The target was a Roadblock/LAMTOR2 domain-containing protein from Nitrososphaera.

Target sequence: MFSALQHSWCGGHKNMSSEFCKLVLDLDPGIRFAGIVETNGTIVAAEYRKDIVPLLDRSTLEISILQSVIRFATREILESELGKALYSITTYEKVKRATIPIHGDEQRLLLVSFDTTARPGPIIRKKIMPLIEERLS

Starting minibinder sequence: MENKEILIKFLKAQAKEYKELVKDNPITSDKAKKAVKKLVKIVQEAIKKNAKYMSVSDKKDLKSTLDYILKKISKNQ

Predicted starting complex, target first:
Amino acid sequence: MFSALQHSWCGGHKNMSSEFCKLVLDLDPGIRFAGIVETNGTIVAAEYRKDIVPLLDRSTLEISILQSVIRFATREILESELGKALYSITTYEKVKRATIPIHGDEQRLLLVSFDTTARPGPIIRKKIMPLIEERLS
Amino acid sequence: MENKEILIKFLKAQAKEYKELVKDNPITSDKAKKAVKKLVKIVQEAIKKNAKYMSVSDKKDLKSTLDYILKKISKNQ
């Protein structure tokens, strides 16, 4: 019975992933955006904090996502020597951005952006990574 | 349009960097080889998705570079 409901939710599949992105936004007021993307560049879900006017239009966002996917995959080459890549942070003058692998899902990444006043490292380690482990593992 | 040109330049730069990496540094562990193969697949898919924005020369050069990378790591050096 609920397999049919889950199939009907496949057409609205973003609702489950969108719900996770909303949970990420609720973890800290400094989080501006959370998105789940596939390594092929597909946006599975994307949620902005309600006061945010996005800094990038959709087409630019999609290109930036693919660049982030490729850059993170490049870092994975060194995992045999350095251990798992846990996250990466890029700090811009107007925004801080992070790429976070979803453990156990090699085809998906969590992308998060932060206000420049936020401290992404502690937020990622203490709030985001535990939420991923709780809900997506 | 300008965004697609930026993406194409990025893909070309990344492929060149990976070629130099595998040319000068043997990738010997199975885990590292798998990661390189995953990266090559991601770039190949990006090329296919954006093929209409790429010159014939760019597509040929990128495919040749990616084939070199795959051949280099498959020799199990």

All structures and binding outcomes described here came from computation rather than experiment.

## Variant 1: F10I and E45K

Together, F10I and E45K greatly weakened predicted affinity relative to the starting design. In binder helix 1, Phe10 had rested against target Gln67, Ile70 and Arg71, while Glu45 in helix 2 only grazed target Asn40. The variant could not be placed reliably on the target. Loss of the aromatic ring seemed the likelier cause, but the substitutions were not separated.

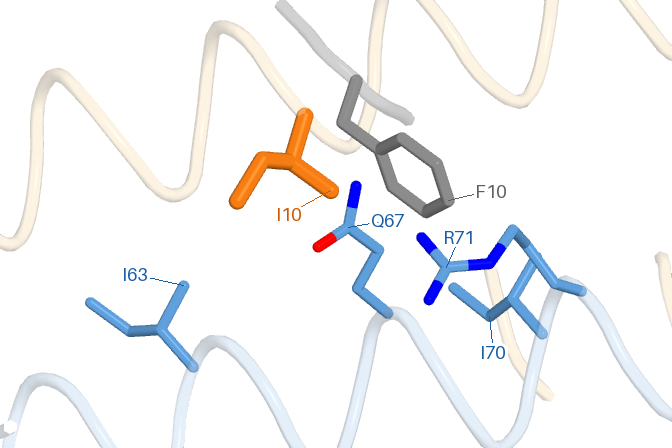
F10I near target Ile63, Gln67, Ile70 and Arg71, with the old side chain gray, the new one orange and target residues blue. Each close-up shows one of several predicted models, with close polar atoms joined by dashes; the text counts only contacts that most of the models share.

## Variant 2: N50Y

Introduced into binder helix 2, N50Y improved predicted affinity. Asn50 had made no consistent contact, whereas Tyr50 lay against target Leu66. The larger ring probably covered nonpolar surface that the short amide could not reach. This variant became the running best.

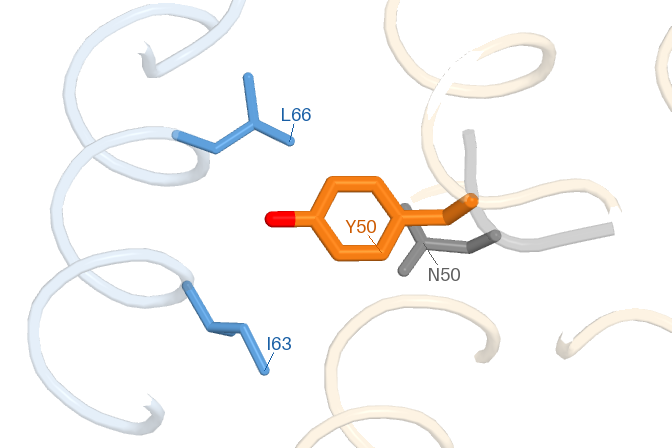
N50Y beside target Ile63 and Leu66.

## Variant 3: I42L

Compared with the running best, I42L was predicted to reduce affinity sharply. Ile42, in binder helix 2, had contacted target Thr39 and Val69, and leucine gave no dependable complex. Because the two side chains are isomers, the result suggested that shape mattered beyond hydrophobicity.

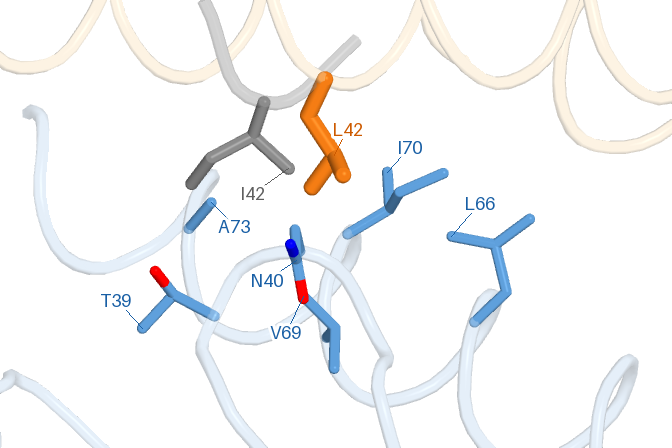
I42L among target Thr39, Asn40, Leu66, Val69, Ile70 and Ala73.

## Variant 4: F10L

F10L rendered the binder far less potent in predicted binding. Binder Phe10 had spanned target Gln67, Ile70 and Arg71, but with leucine the binding mode was uncertain. A smaller aliphatic group apparently could not replace the broad, flat ring.

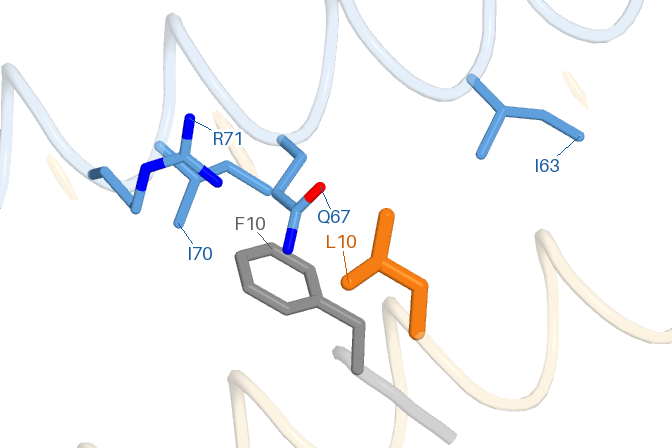
F10L with target Ile63, Gln67, Ile70 and Arg71.

## Variant 5: A35V and Y50F

For A35V with Y50F, computed binding was much lower. In binder helix 2, Ala35 had sat against target Glu76 and Ile77, and Tyr50 against target Leu66. No reliable complex emerged. Valine may have crowded a close fit, or the tyrosine hydroxyl may have mattered.

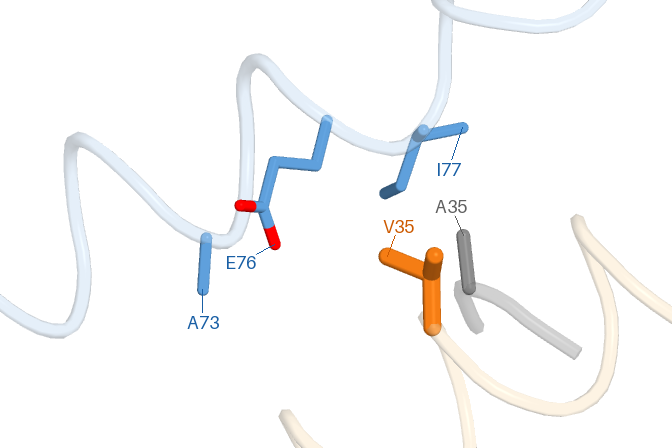
A35V facing target Ala73, Glu76 and Ile77.

## Variant 6: I6L and K49Y

Where I6L and K49Y were made, predicted affinity fell steeply. Binder Ile6, in helix 1, had only brushed target Gln67, as Lys49, in helix 2, had brushed target Asn40 and Gly41. These marginal contacts did not explain why the variant lacked a credible placement.

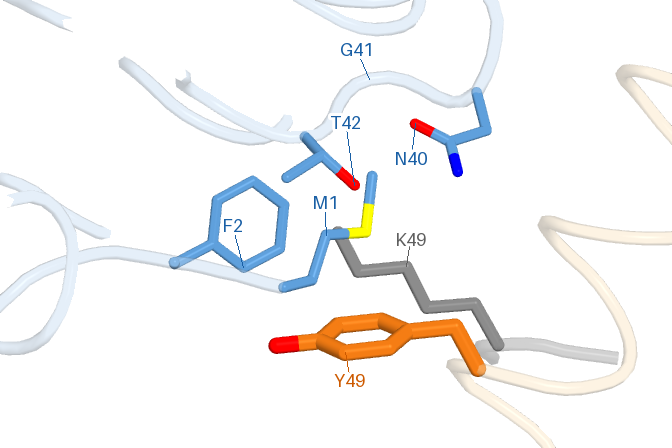
K49Y near target Met1, Phe2, Asn40, Gly41 and Thr42.

## Variant 7: I42Y

I42Y severely weakened predicted affinity for the target. Binder Ile42 had fitted against target loop residue Thr39 and helix residue Val69, whereas tyrosine left the complex unresolved. Its ring was plausibly the wrong shape for a site that had also rejected leucine.

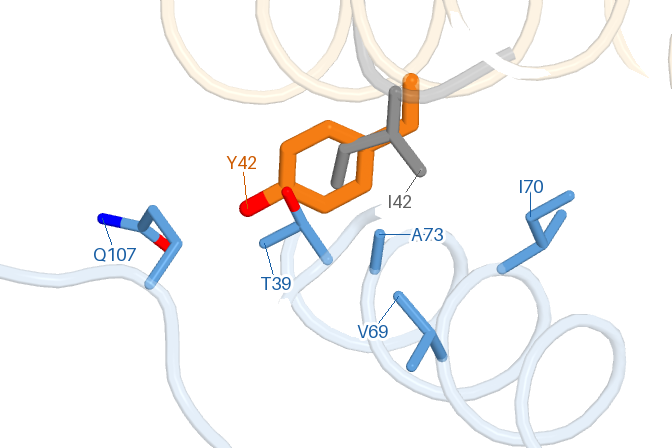
I42Y among target Thr39, Val69, Ile70, Ala73 and Gln107.

## Variant 8: K31M

Introduced into binder helix 2, K31M compromised modelled affinity. Lys31 had contacted target Ser80, and methionine reached both Ser80 and Glu79. The added contact may not have compensated for removing a positive, hydrogen-bonding group near an acidic residue.

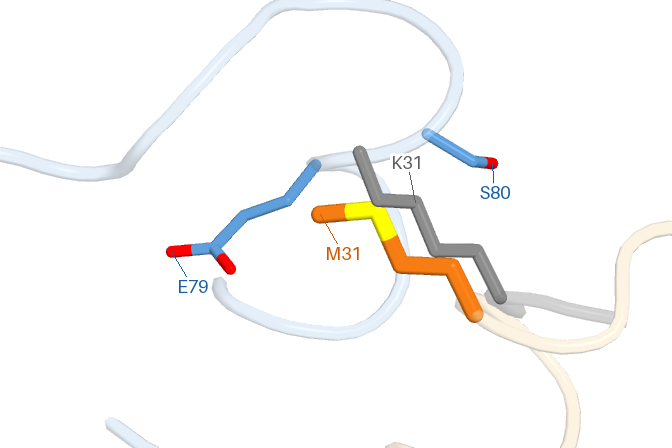
K31M beside target Glu79 and Ser80.

## Variant 9: L39V

Relative to the running best, L39V was predicted to reduce affinity greatly. Leu39, in binder helix 2, had leaned on target Ala73, and the valine variant had no trustworthy bound structure. The shorter side chain may have supported the interface less well in this sequence background.

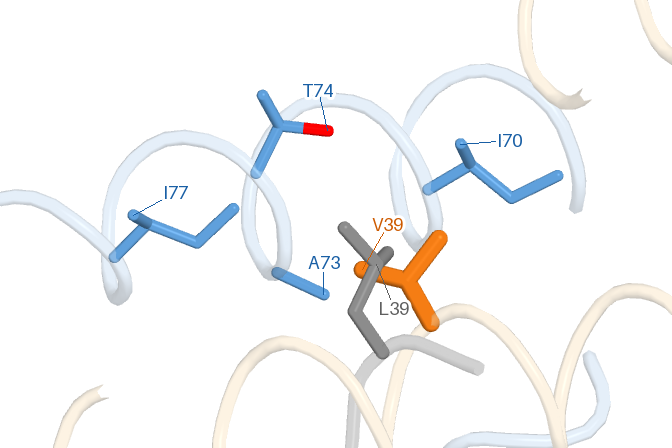
L39V facing target Ile70, Ala73, Thr74 and Ile77.

## Variant 10: F10T

F10T made the design a much weaker predicted binder. A small polar side chain replaced the binder ring that had covered target Gln67, Ile70 and Arg71, and no convincing complex remained. This again pointed to a need for a broad nonpolar surface there.

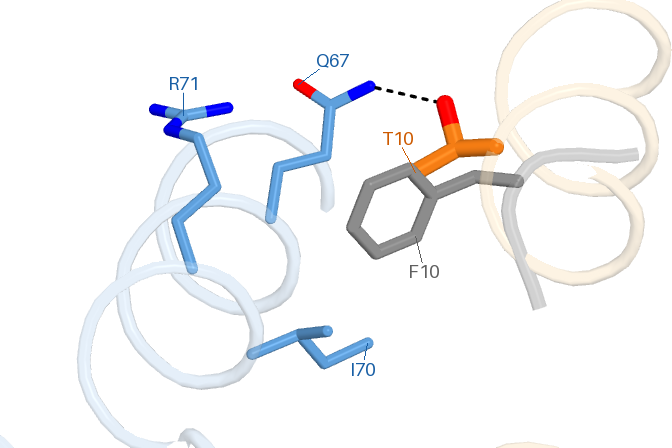
F10T with target Gln67, Ile70 and Arg71.

## Variant 11: I6E and K31H

For I6E with K31H, predicted binding was much higher. Binder Glu6, like Ile6, only skimmed target Gln67. Binder His31 kept the contact with target Ser80 and both touched and hydrogen-bonded to target Glu79. Elsewhere, binder Lys4 gained a hydrogen bond to target Ser59.

Histidine can donate a hydrogen bond to a carboxylate, which the methionine side chain cannot, so it may have suited this site better. Neither substitution was tested alone, however. Both were carried forward with N50Y as the running best.

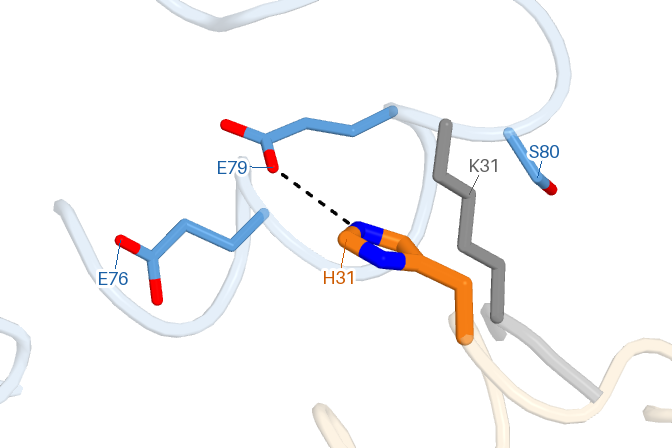
K31H near target Glu76, Glu79 and Ser80.

## Variant 12: K38I and I42V

With K38I and I42V in place, computed affinity dropped sharply. Lys38, in binder helix 2, had formed a salt bridge with target Glu76 and a hydrogen bond to the backbone of target Glu106. Binder Ile42 had met target Thr39, Val69 and Ile70. The variant had no reliable placement, which could reflect the lost amine, the smaller side chain at position 42, or both.

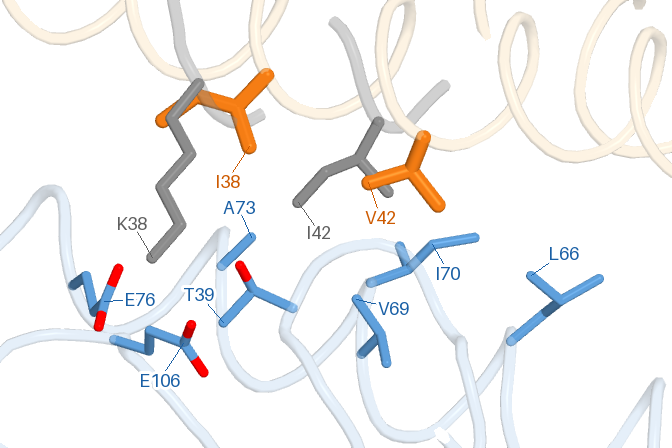
K38I and I42V with target Thr39, Leu66, Val69, Ile70, Ala73, Glu76 and Glu106.

## Variant 13: F10L

F10L, now in the background containing I6E and K31H, again greatly weakened predicted affinity. Binder Phe10 had still engaged target Gln67, Ile70 and Arg71, and leucine left the binding mode undefined. Gains elsewhere had apparently not made the ring dispensable.

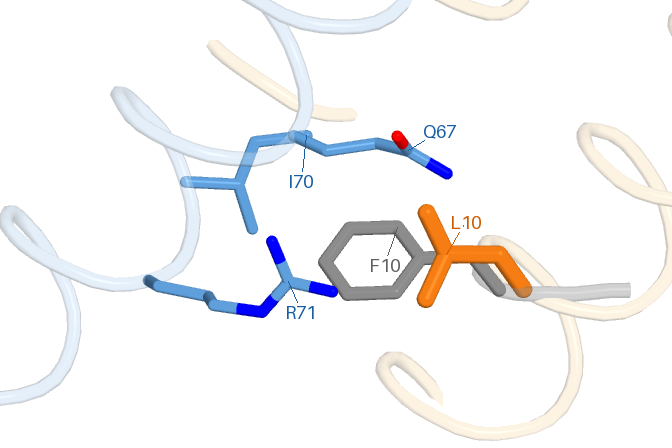
F10L overlaid on the earlier design's pose, with target Gln67, Ile70 and Arg71.

## Variant 14: L11E

Introduced into binder helix 1, L11E severely compromised predicted affinity. Leu11 had made only glancing contact with target Ile70, yet the variant yielded no dependable complex. A charge beside nonpolar target surface may have been costly, or it may have disturbed the binder's own fold.

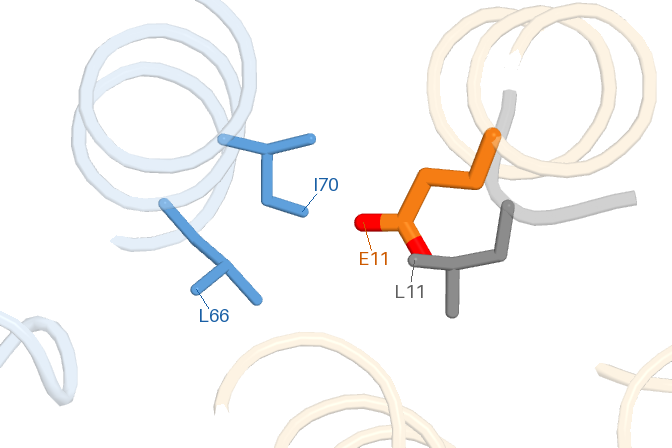
L11E near target Leu66 and Ile70.

## Variant 15: Y50M

Compared with the running best, Y50M was predicted to reduce affinity. Binder Tyr50 had by now settled against target Ile63, whereas methionine found no lasting partner. Binder Lys4 lost its hydrogen bond to target Ser59, and binder Leu7 its contact with target Leu66. In exchange, binder Val43 reached target Ile70, and binder Lys49 hydrogen-bonded to the backbone of target Asn40. The rigid ring may have helped seat this end of the interface.

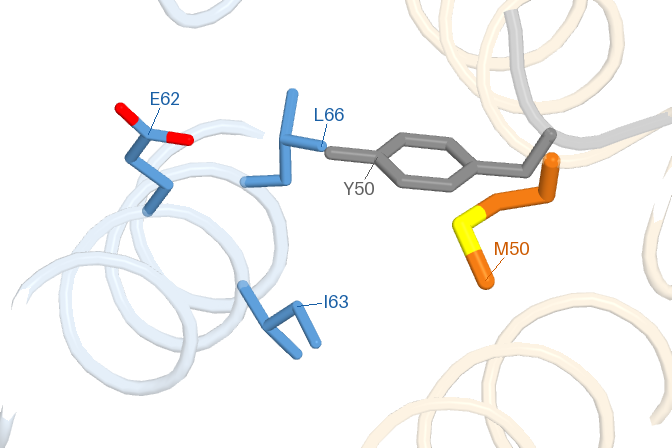
Y50M beside target Glu62, Ile63 and Leu66.

## Variant 16: L39V

L39V this time rendered the binder more potent in predicted binding. Binder Leu39 had been resting on target Ile70, while Val39 met target Ala73. Binder Val43 gained contact with target Ile70, and binder Leu21 with target Ile77, suggesting that the smaller residue let its neighbours settle closer.

The same substitution had fared badly in variant 9, before I6E and K31H were present, so its effect appeared to depend on background. It was retained in the running best.

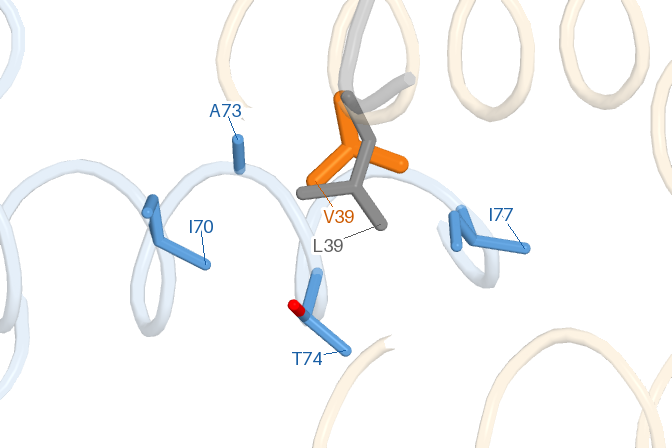
L39V with target Ile70, Ala73, Thr74 and Ile77.

## Variant 17: I42L

For I42L, modelled binding was again far lower. Binder residue 42 kept target Val69 and Ile70 but exchanged Thr39 for Asn40. Binder Lys38 lost its hydrogen bond to the target Glu106 backbone, and binder Val43 left target Ile70. New contacts, from binder Lys38 to target Ala73 and a hydrogen bond from binder His31 to the target Glu76 backbone, did not compensate. The altered branching probably shifted helix 2.

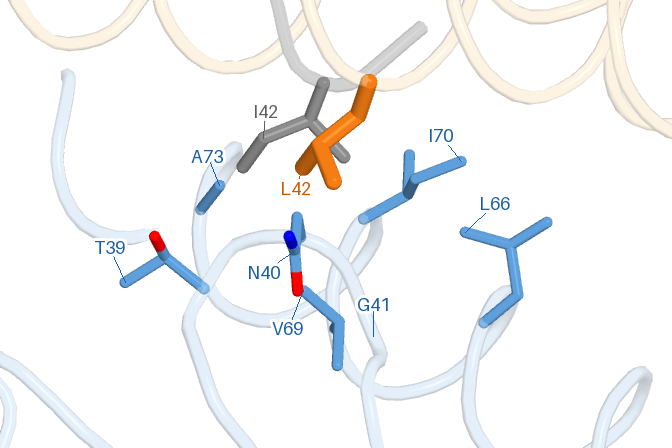
I42L among target Thr39, Asn40, Gly41, Leu66, Val69, Ile70 and Ala73.

## Variant 18: I42L and S57K

Where I42L was paired with S57K, predicted affinity fell far below that of the running best. Position 57, in binder helix 3, made no persistent target contact as either residue. Binder Leu42 again traded target Thr39 for Asn40, with the same losses at binder Lys38 and Val43 and the same gain at His31. Binder Leu21 also parted from target Ile77. Given variant 17, I42L probably accounted for the decline.

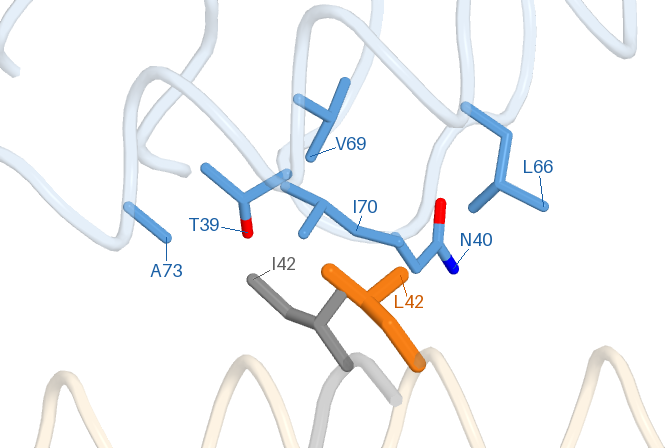
I42L with target Thr39, Asn40, Leu66, Val69, Ile70 and Ala73.

## Variant 19: F10Y

F10Y greatly weakened predicted affinity. Binder Tyr10 retained target Gln67 and Ile70 but lost Arg71. Binder Leu21, Val43 and Tyr50 separated from target Ile77, Ile70 and Ile63, respectively, although binder His31 gained a hydrogen bond to the target Glu76 backbone. Accommodating the extra hydroxyl may have displaced the binder along much of the interface.

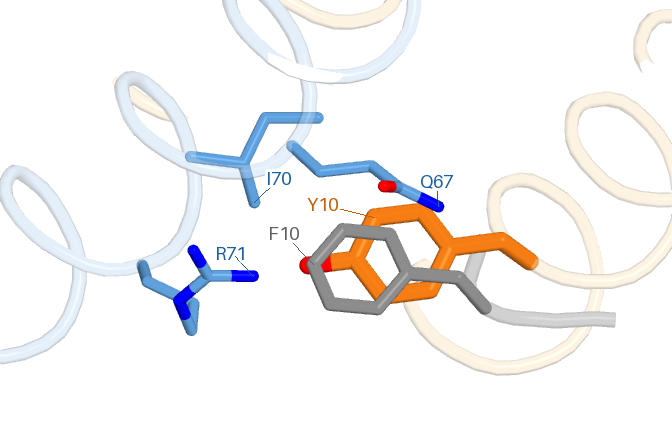
F10Y beside target Gln67, Ile70 and Arg71.

## Final design

The best design was variant 16, which carried I6E, K31H, L39V and N50Y. It was predicted to bind far better than the starting design, and its interface was modelled with confidence.

Final sequence: MENKEELIKFLKAQAKEYKELVKDNPITSDHAKKAVKKVVKIVQEAIKKYAKYMSVSDKKDLKSTLDYILKKISKNQ

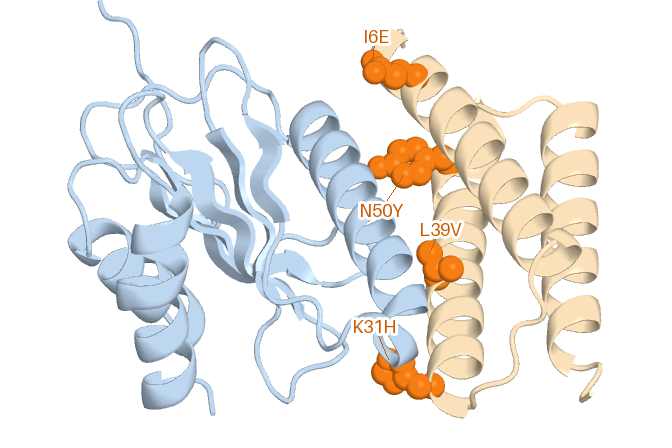
The final complex, with the target pale blue, the binder pale orange and side chains that differ from the start as orange spheres.

## What the predictions favored

The predictions favored two binder helices covering the target's nonpolar helical face, formed by Ile63, Leu66, Val69, Ile70, Ala73 and Ile77. Shape mattered most clearly at binder positions 10 and 42, where phenylalanine and isoleucine outperformed every replacement tried. Tyrosine was preferred at binder position 50, and valine at 39 only once Glu6 and His31 were present. Binder Leu7, Leu21, Ala35, Val36, Val43 and Ala46 completed the nonpolar surface, though none was varied alone.

Around this surface, the favored design matched polar groups. Binder His31 hydrogen-bonded to target Glu79, and binder Lys38 engaged target Glu76 and the Glu106 backbone. Binder Lys49 formed a salt bridge with target Glu62, while binder Asn3 and Tyr18 hydrogen-bonded to target Thr60 and Thr74, respectively.

In the binder, the predictions disfavored smaller residues or an added hydroxyl at position 10, leucine or tyrosine at 42, glutamate at 11, and methionine at 31 or 50. Replacing Ala35, Lys38 or Lys49 also looked risky, although that evidence came only from paired substitutions.